Researcher: The target is a ParE-like toxin domain from a bacterial type II toxin-antitoxin system. Its site spans the N-terminal strand and nearby helices, and the binder is a nanobody.

Target: MRLLETAKFQRLRKRLKDRQEHDALKEAVLRILEDPSAGKKLKGEFKDLLSYRFQVRGRARRLIYKRDGDTITLLSFGPRQGVYK

Starting nanobody: QVQLQESGGGLVQAGGSLRLSCAASGRTSSLNAMGWFRKAPGKEREFVAAIFLSLDIAYYADSVKGRFAFSRDNAKNTVYLQMNSLKPEDTAVYYCVAIGPSSTSVTRASGVNYWGQGTQVTVSS

A model of the two together, with the target as the first chain:
Amino acid sequence: MRLLETAKFQRLRKRLKDRQEHDALKEAVLRILEDPSAGKKLKGEFKDLLSYRFQVRGRARRLIYKRDGDTITLLSFGPRQGVYK
Amino acid sequence: QVQLQESGGGLVQAGGSLRLSCAASGRTSSLNAMGWFRKAPGKEREFVAAIFLSLDIAYYADSVKGRFAFSRDNAKNTVYLQMNSLKPEDTAVYYCVAIGPSSTSVTRASGVNYWGQGTQVTVSS
């Protein structure tokens, strides 16, 4: 199993200011490493992508990734609004 | 080139603990992950644990979860494997490994780019 980040994901991760946001993101990434099928398959133009739901202080977040064989690529994360842009 | 130097292996009774160390030197800035594999007699090399360096996320084989803990000291380019509650089944040669950006897998031996020379861990009953 291989784990990759896009440049967008890396920039988003580095801009996080809040330790709880960092810890929740790391836990979400760990969950998809343990079960790559845990995310929901997206439809339409994003049909090759998966969305994993997680929370930070009860507020919903999405982790967008793709799975290609033994490789997981992290693409984006954040509140549902705008996470696909 | 990356060079890996292991230490900390030895003989311990079941239920005991050992801490393995691996110092990395050379072109370490391009590594994606560092980790540990082990080879027991009569078995293939198997994945034990790895850390994805950019995300600082440790990932463990099911057989060692809750007993082994991965950590690192970035200032020394050194990773550690704290092995607790050791069982005779943990007896193996433990190899420090490093995975570069071109690797296709962290959990398969075929995906490893650099191997240490190995350190023997023996757990007696």

Modeller: All structures and outcomes here are computed predictions, untested by experiment. Numbering runs sequentially along each chain, and substitutions are always in the nanobody.

Researcher: In CDR2, S54 hydrogen-bonds to target E5 and, through backbone, R13, while L55 packs against target L3 and R13. What does S54Y+L55I do?

Modeller: Predicted binding is much weaker, with no reliable pose. Added bulk beside a newly branched side chain may fit poorly, but neither substitution can be singled out.

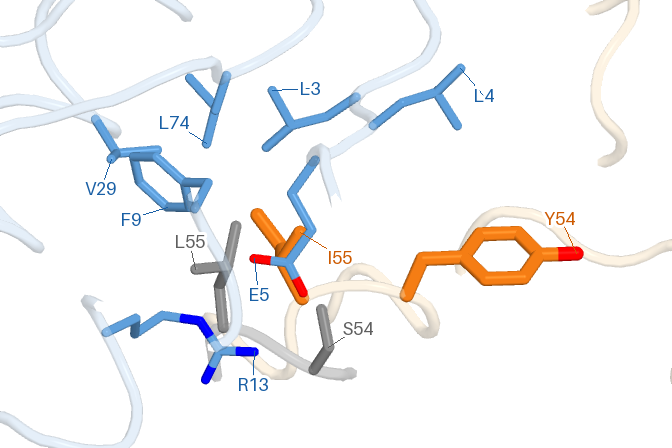
S54Y+L55I near target L3, E5 and R13, with old side chains gray, new ones orange and target residues blue. Dashes in these pictures mark polar contacts in a single prediction; the text counts only contacts that most of the models share.

Researcher: Y59 lies against target M1, L33 and E34. What about Y59S?

Modeller: The complex becomes uncertain and predicted binding much weaker. Serine is probably too small to replace the ring's nonpolar surface.

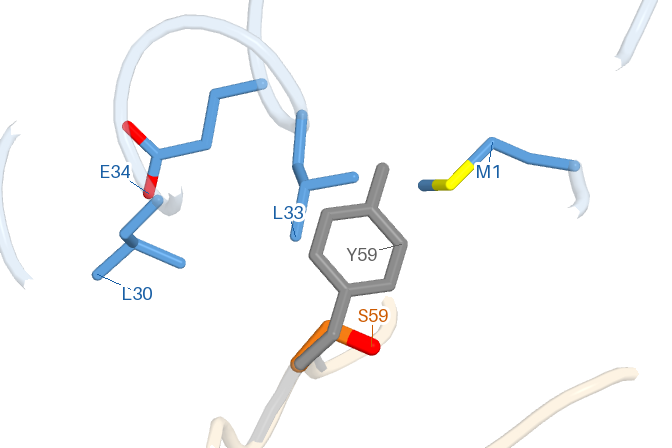
Y59S beside target M1, L33 and E34.

Researcher: In CDR3, T107 packs against target M1 and hydrogen-bonds to its backbone. And S54Y+T107N, which also replaces the serine facing target E5 and R13?

Modeller: It gives much weaker predicted binding and no dependable pose. Either change could disturb a hydrogen bond. The starting design stays.

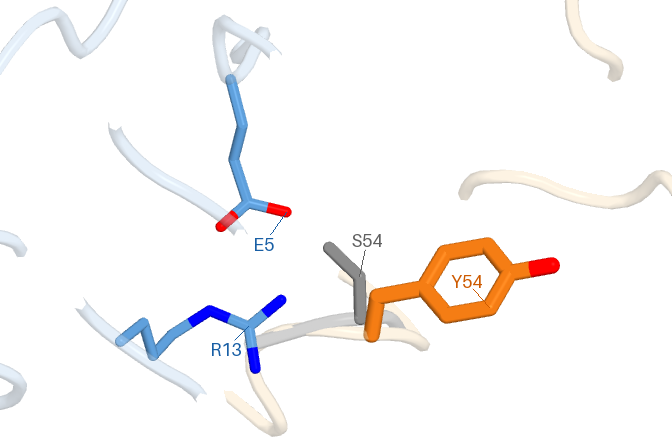
S54Y beside target E5 and R13.

Researcher: N32, in CDR1, has no steady target contact. How does N32Y+S54Y fare, replacing that same serine?

Modeller: Predicted binding is stronger, making this the best design so far. Both tyrosines pack against target L3 and hydrogen-bond to its backbone. Y54 also lies against target E5 and R13, while Y59 loses target L33. The tyrosines may work together, since an exposed strand offers both backbone polar groups and nonpolar side chains, but N32Y is not tested alone.

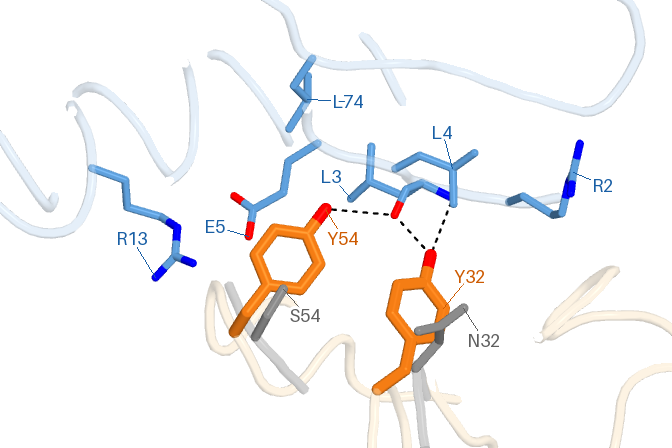
N32Y+S54Y around target L3, E5 and R13.

Researcher: Y59 now rests only on target M1. What happens with Y59K?

Modeller: Predicted binding turns much weaker, leaving no trustworthy pose. Lysine has length but, like serine, no ring, so a broad face against the methionine may matter.

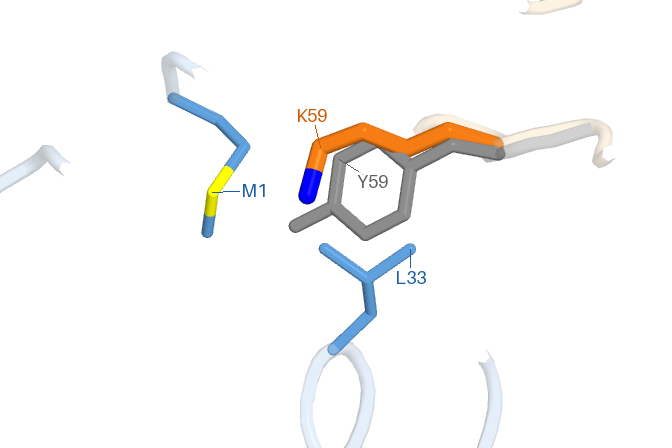
Y59K near target M1 and L33.

Researcher: I57 packs against target K26 and V29, and R108 only grazes target D70. What about I57V+R108F?

Modeller: No clear pose emerges, and predicted binding is much weaker. Losing a positive charge near the aspartate could hurt, as could trimming the isoleucine.

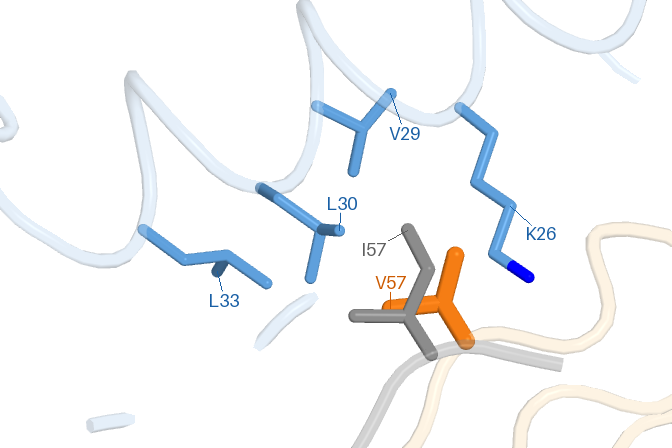
I57V facing target K26, V29 and L30.

Researcher: And T107Q, replacing the threonine that hydrogen-bonds to target M1?

Modeller: That substitution alone makes predicted binding much weaker and the pose uncertain. Glutamine may place its polar group too far out for that backbone.

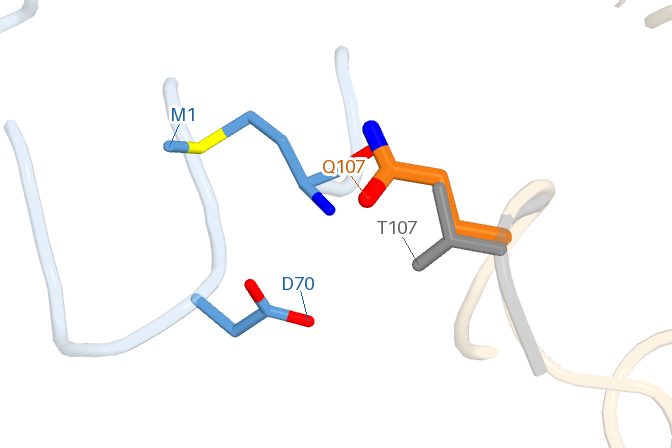
T107Q near target M1 and D70.

Researcher: F52 packs against target L3, and T104 brushes target R2. How does F52M+T104V do?

Modeller: Much weaker binding is predicted, without a settled pose. The pair removes a rigid ring and a hydroxyl, and their effects cannot be separated.

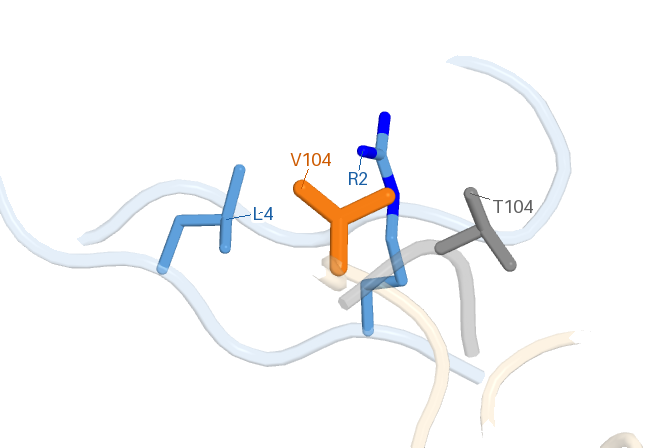
T104V beside target R2 and L4.

Researcher: Y32 packs against target L3 and bonds to its backbone. What does Y32D do?

Modeller: Predicted binding is much weaker, and the pose is unreliable. A short, charged side chain probably neither covers the leucine nor reaches its backbone.

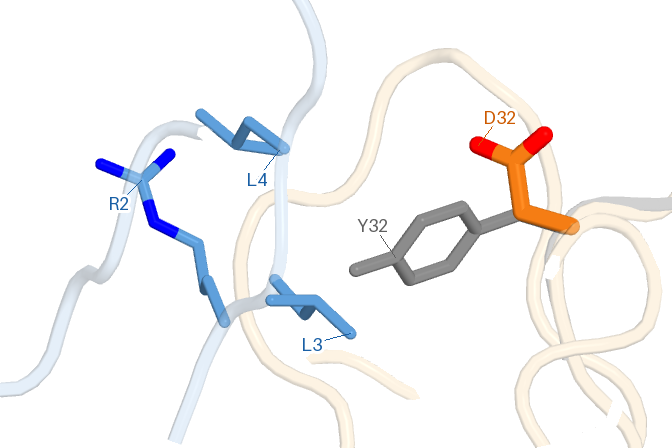
Y32D near target R2, L3 and L4.

Researcher: Y32 and F52 both touch target L3, while S105 hydrogen-bonds to the backbone of target M1. What about Y32M+F52I+S105Y?

Modeller: This variant has much weaker predicted binding and no convincing pose. Losing two rings around the leucine is a plausible cause, though the bulky new tyrosine could contribute.

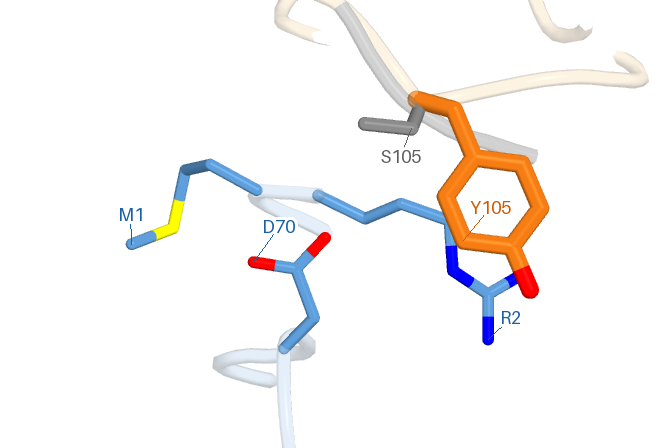
S105Y near target M1, R2 and D70.

Researcher: And F52Y alone, at the ring resting on target L3?

Modeller: Predicted binding becomes much weaker, with the pose in doubt. Only a hydroxyl is added, suggesting this nonpolar spot lacks room or a partner for it.

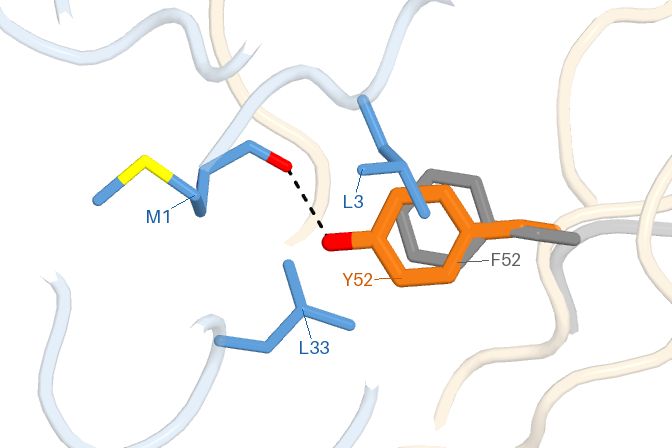
F52Y beside target M1, L3 and L33.

Researcher: What does S105D do to the serine that bonds to target M1?

Modeller: It yields stronger predicted binding and becomes the best design so far. D105 keeps the hydrogen bond and adds packing and a salt bridge with target R2, which T104 now also packs against. Pairing opposite charges probably explains the gain.

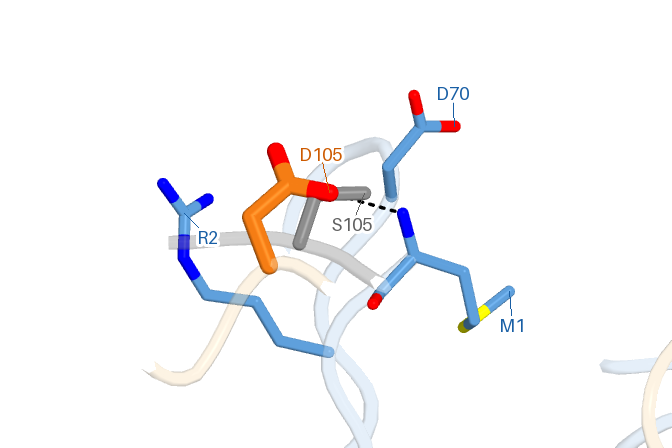
S105D beside target M1, R2 and D70.

Researcher: I57 now touches target K26, V29 and L30, and T107 still bonds to target M1. How about I57V+T107N?

Modeller: Predicted binding is much weaker, with no reliable pose. Two modest changes may loosen both loops at once, but the contacts don't establish why.

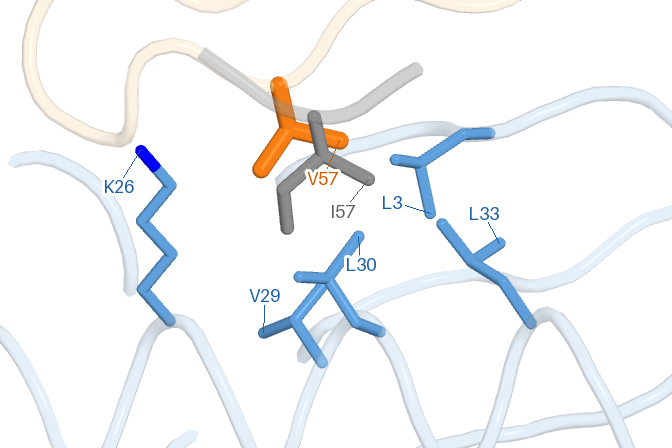
I57V near target K26, V29 and L30.

Researcher: S103 has no steady contact, D105 pairs with target R2, and T107 holds target M1. What about S103Q+D105S+T107N?

Modeller: Stronger binding is predicted, and all three carry forward. Q103 packs against target L4, N107 keeps the threonine's contacts, and Y32 gains packing on target L3 and L4. S105 gives up the salt bridge and only skims the target, while T104 loses target R2 and L4. Glutamine's reach may compensate, though no variant isolates it.

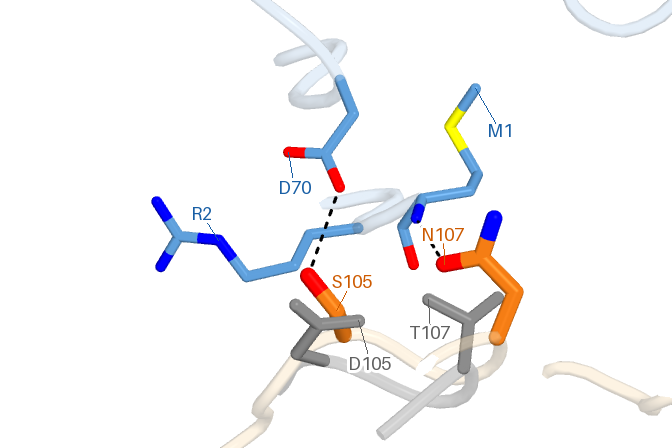
D105S+T107N around target M1, R2 and D70.

Researcher: L55 packs against target R13 and V29, and I57 against target K26, V29 and L30. What does L55I+I57V do?

Modeller: Predicted binding is stronger, so this is now the best design so far. I55 adds target F9, V57 keeps the isoleucine's partners, and F52 gains target L33. However, Y32 loses target L4, and D56 its backbone hydrogen bond to target K26. The pair may fit the helical face more closely. Both substitutions appear in variants with weaker predicted binding too, so context seems important.

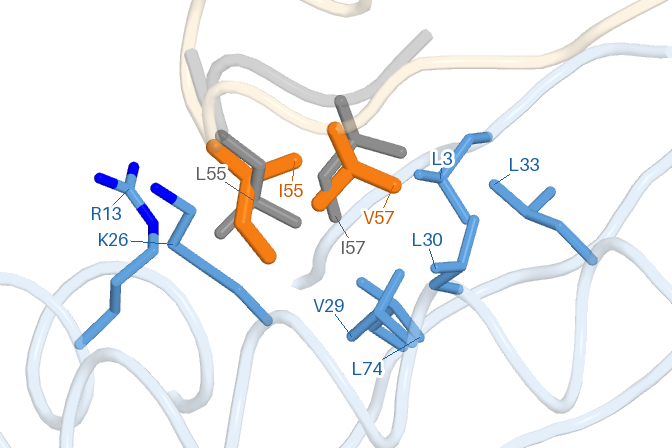
L55I+I57V against target R13, K26, V29 and L30.

Researcher: F52 touches target L3 and L33, and R108 forms a salt bridge with target D70. And F52P+R108S?

Modeller: The result is much weaker predicted binding and an uncertain pose. Both the ring and the charge disappear, and proline may also distort CDR2.

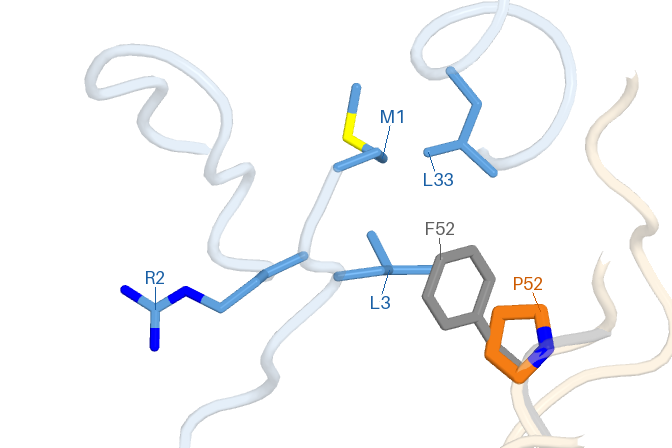
F52P near target M1, L3 and L33.

Researcher: Y54 packs against target L3 and E5, with hydrogen bonds to target L3 and R13. S105 now bonds to target D70. What about Y54F+S105P?

Modeller: Predicted binding is much weaker, without a dependable pose. Each substitution removes a hydroxyl that probably makes a hydrogen bond, and proline constrains the loop, so either could be responsible.

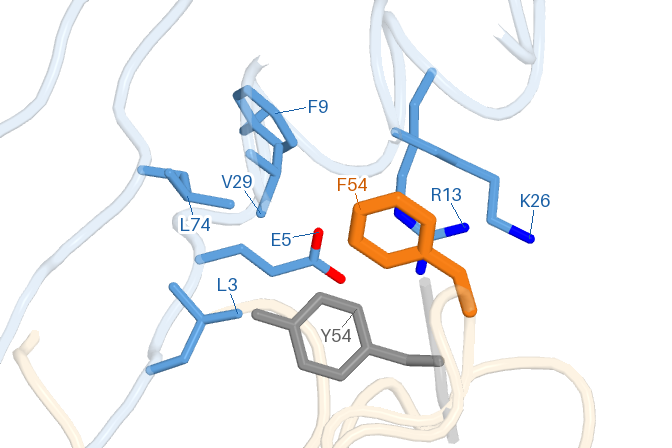
Y54F near target L3, E5 and R13.

Researcher: Which design is best overall?

Modeller: The one carrying N32Y+S54Y+L55I+I57V+S103Q+T107N, with position 105 back to serine. Its interface is confidently modelled, and predicted binding is much stronger than at the start.

Final nanobody: QVQLQESGGGLVQAGGSLRLSCAASGRTSSLYAMGWFRKAPGKEREFVAAIFLYIDVAYYADSVKGRFAFSRDNAKNTVYLQMNSLKPEDTAVYYCVAIGPSQTSVNRASGVNYWGQGTQVTVSS

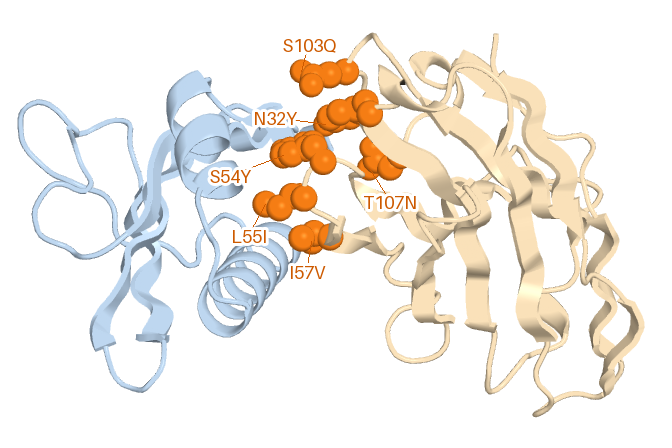
The final complex, with the target pale blue, the nanobody pale orange and side chains that differ from the start as orange spheres.

Researcher: What does this target want from a binder?

Modeller: The predictions favor aromatic rings around target L3: tyrosines at binder positions 32 and 54, which also bond to its backbone, and phenylalanine at 52. On the helices, they favor branched nonpolar side chains, with binder I55 and V57 together covering target F9, V29 and L30.

At target M1, they favor binder Y59 and V106 for packing, plus a short polar side chain at 107. Around the edge, binder Q103 reaches target L4, position 105 takes serine or aspartate, and binder D56 and R108 pair with target K26 and D70.

They disfavor serine or lysine at binder position 59, aspartate at 32, tyrosine at 52 and glutamine at 107. Substitutions are best judged in combination, because several in the final design also occur in variants with much weaker predicted binding.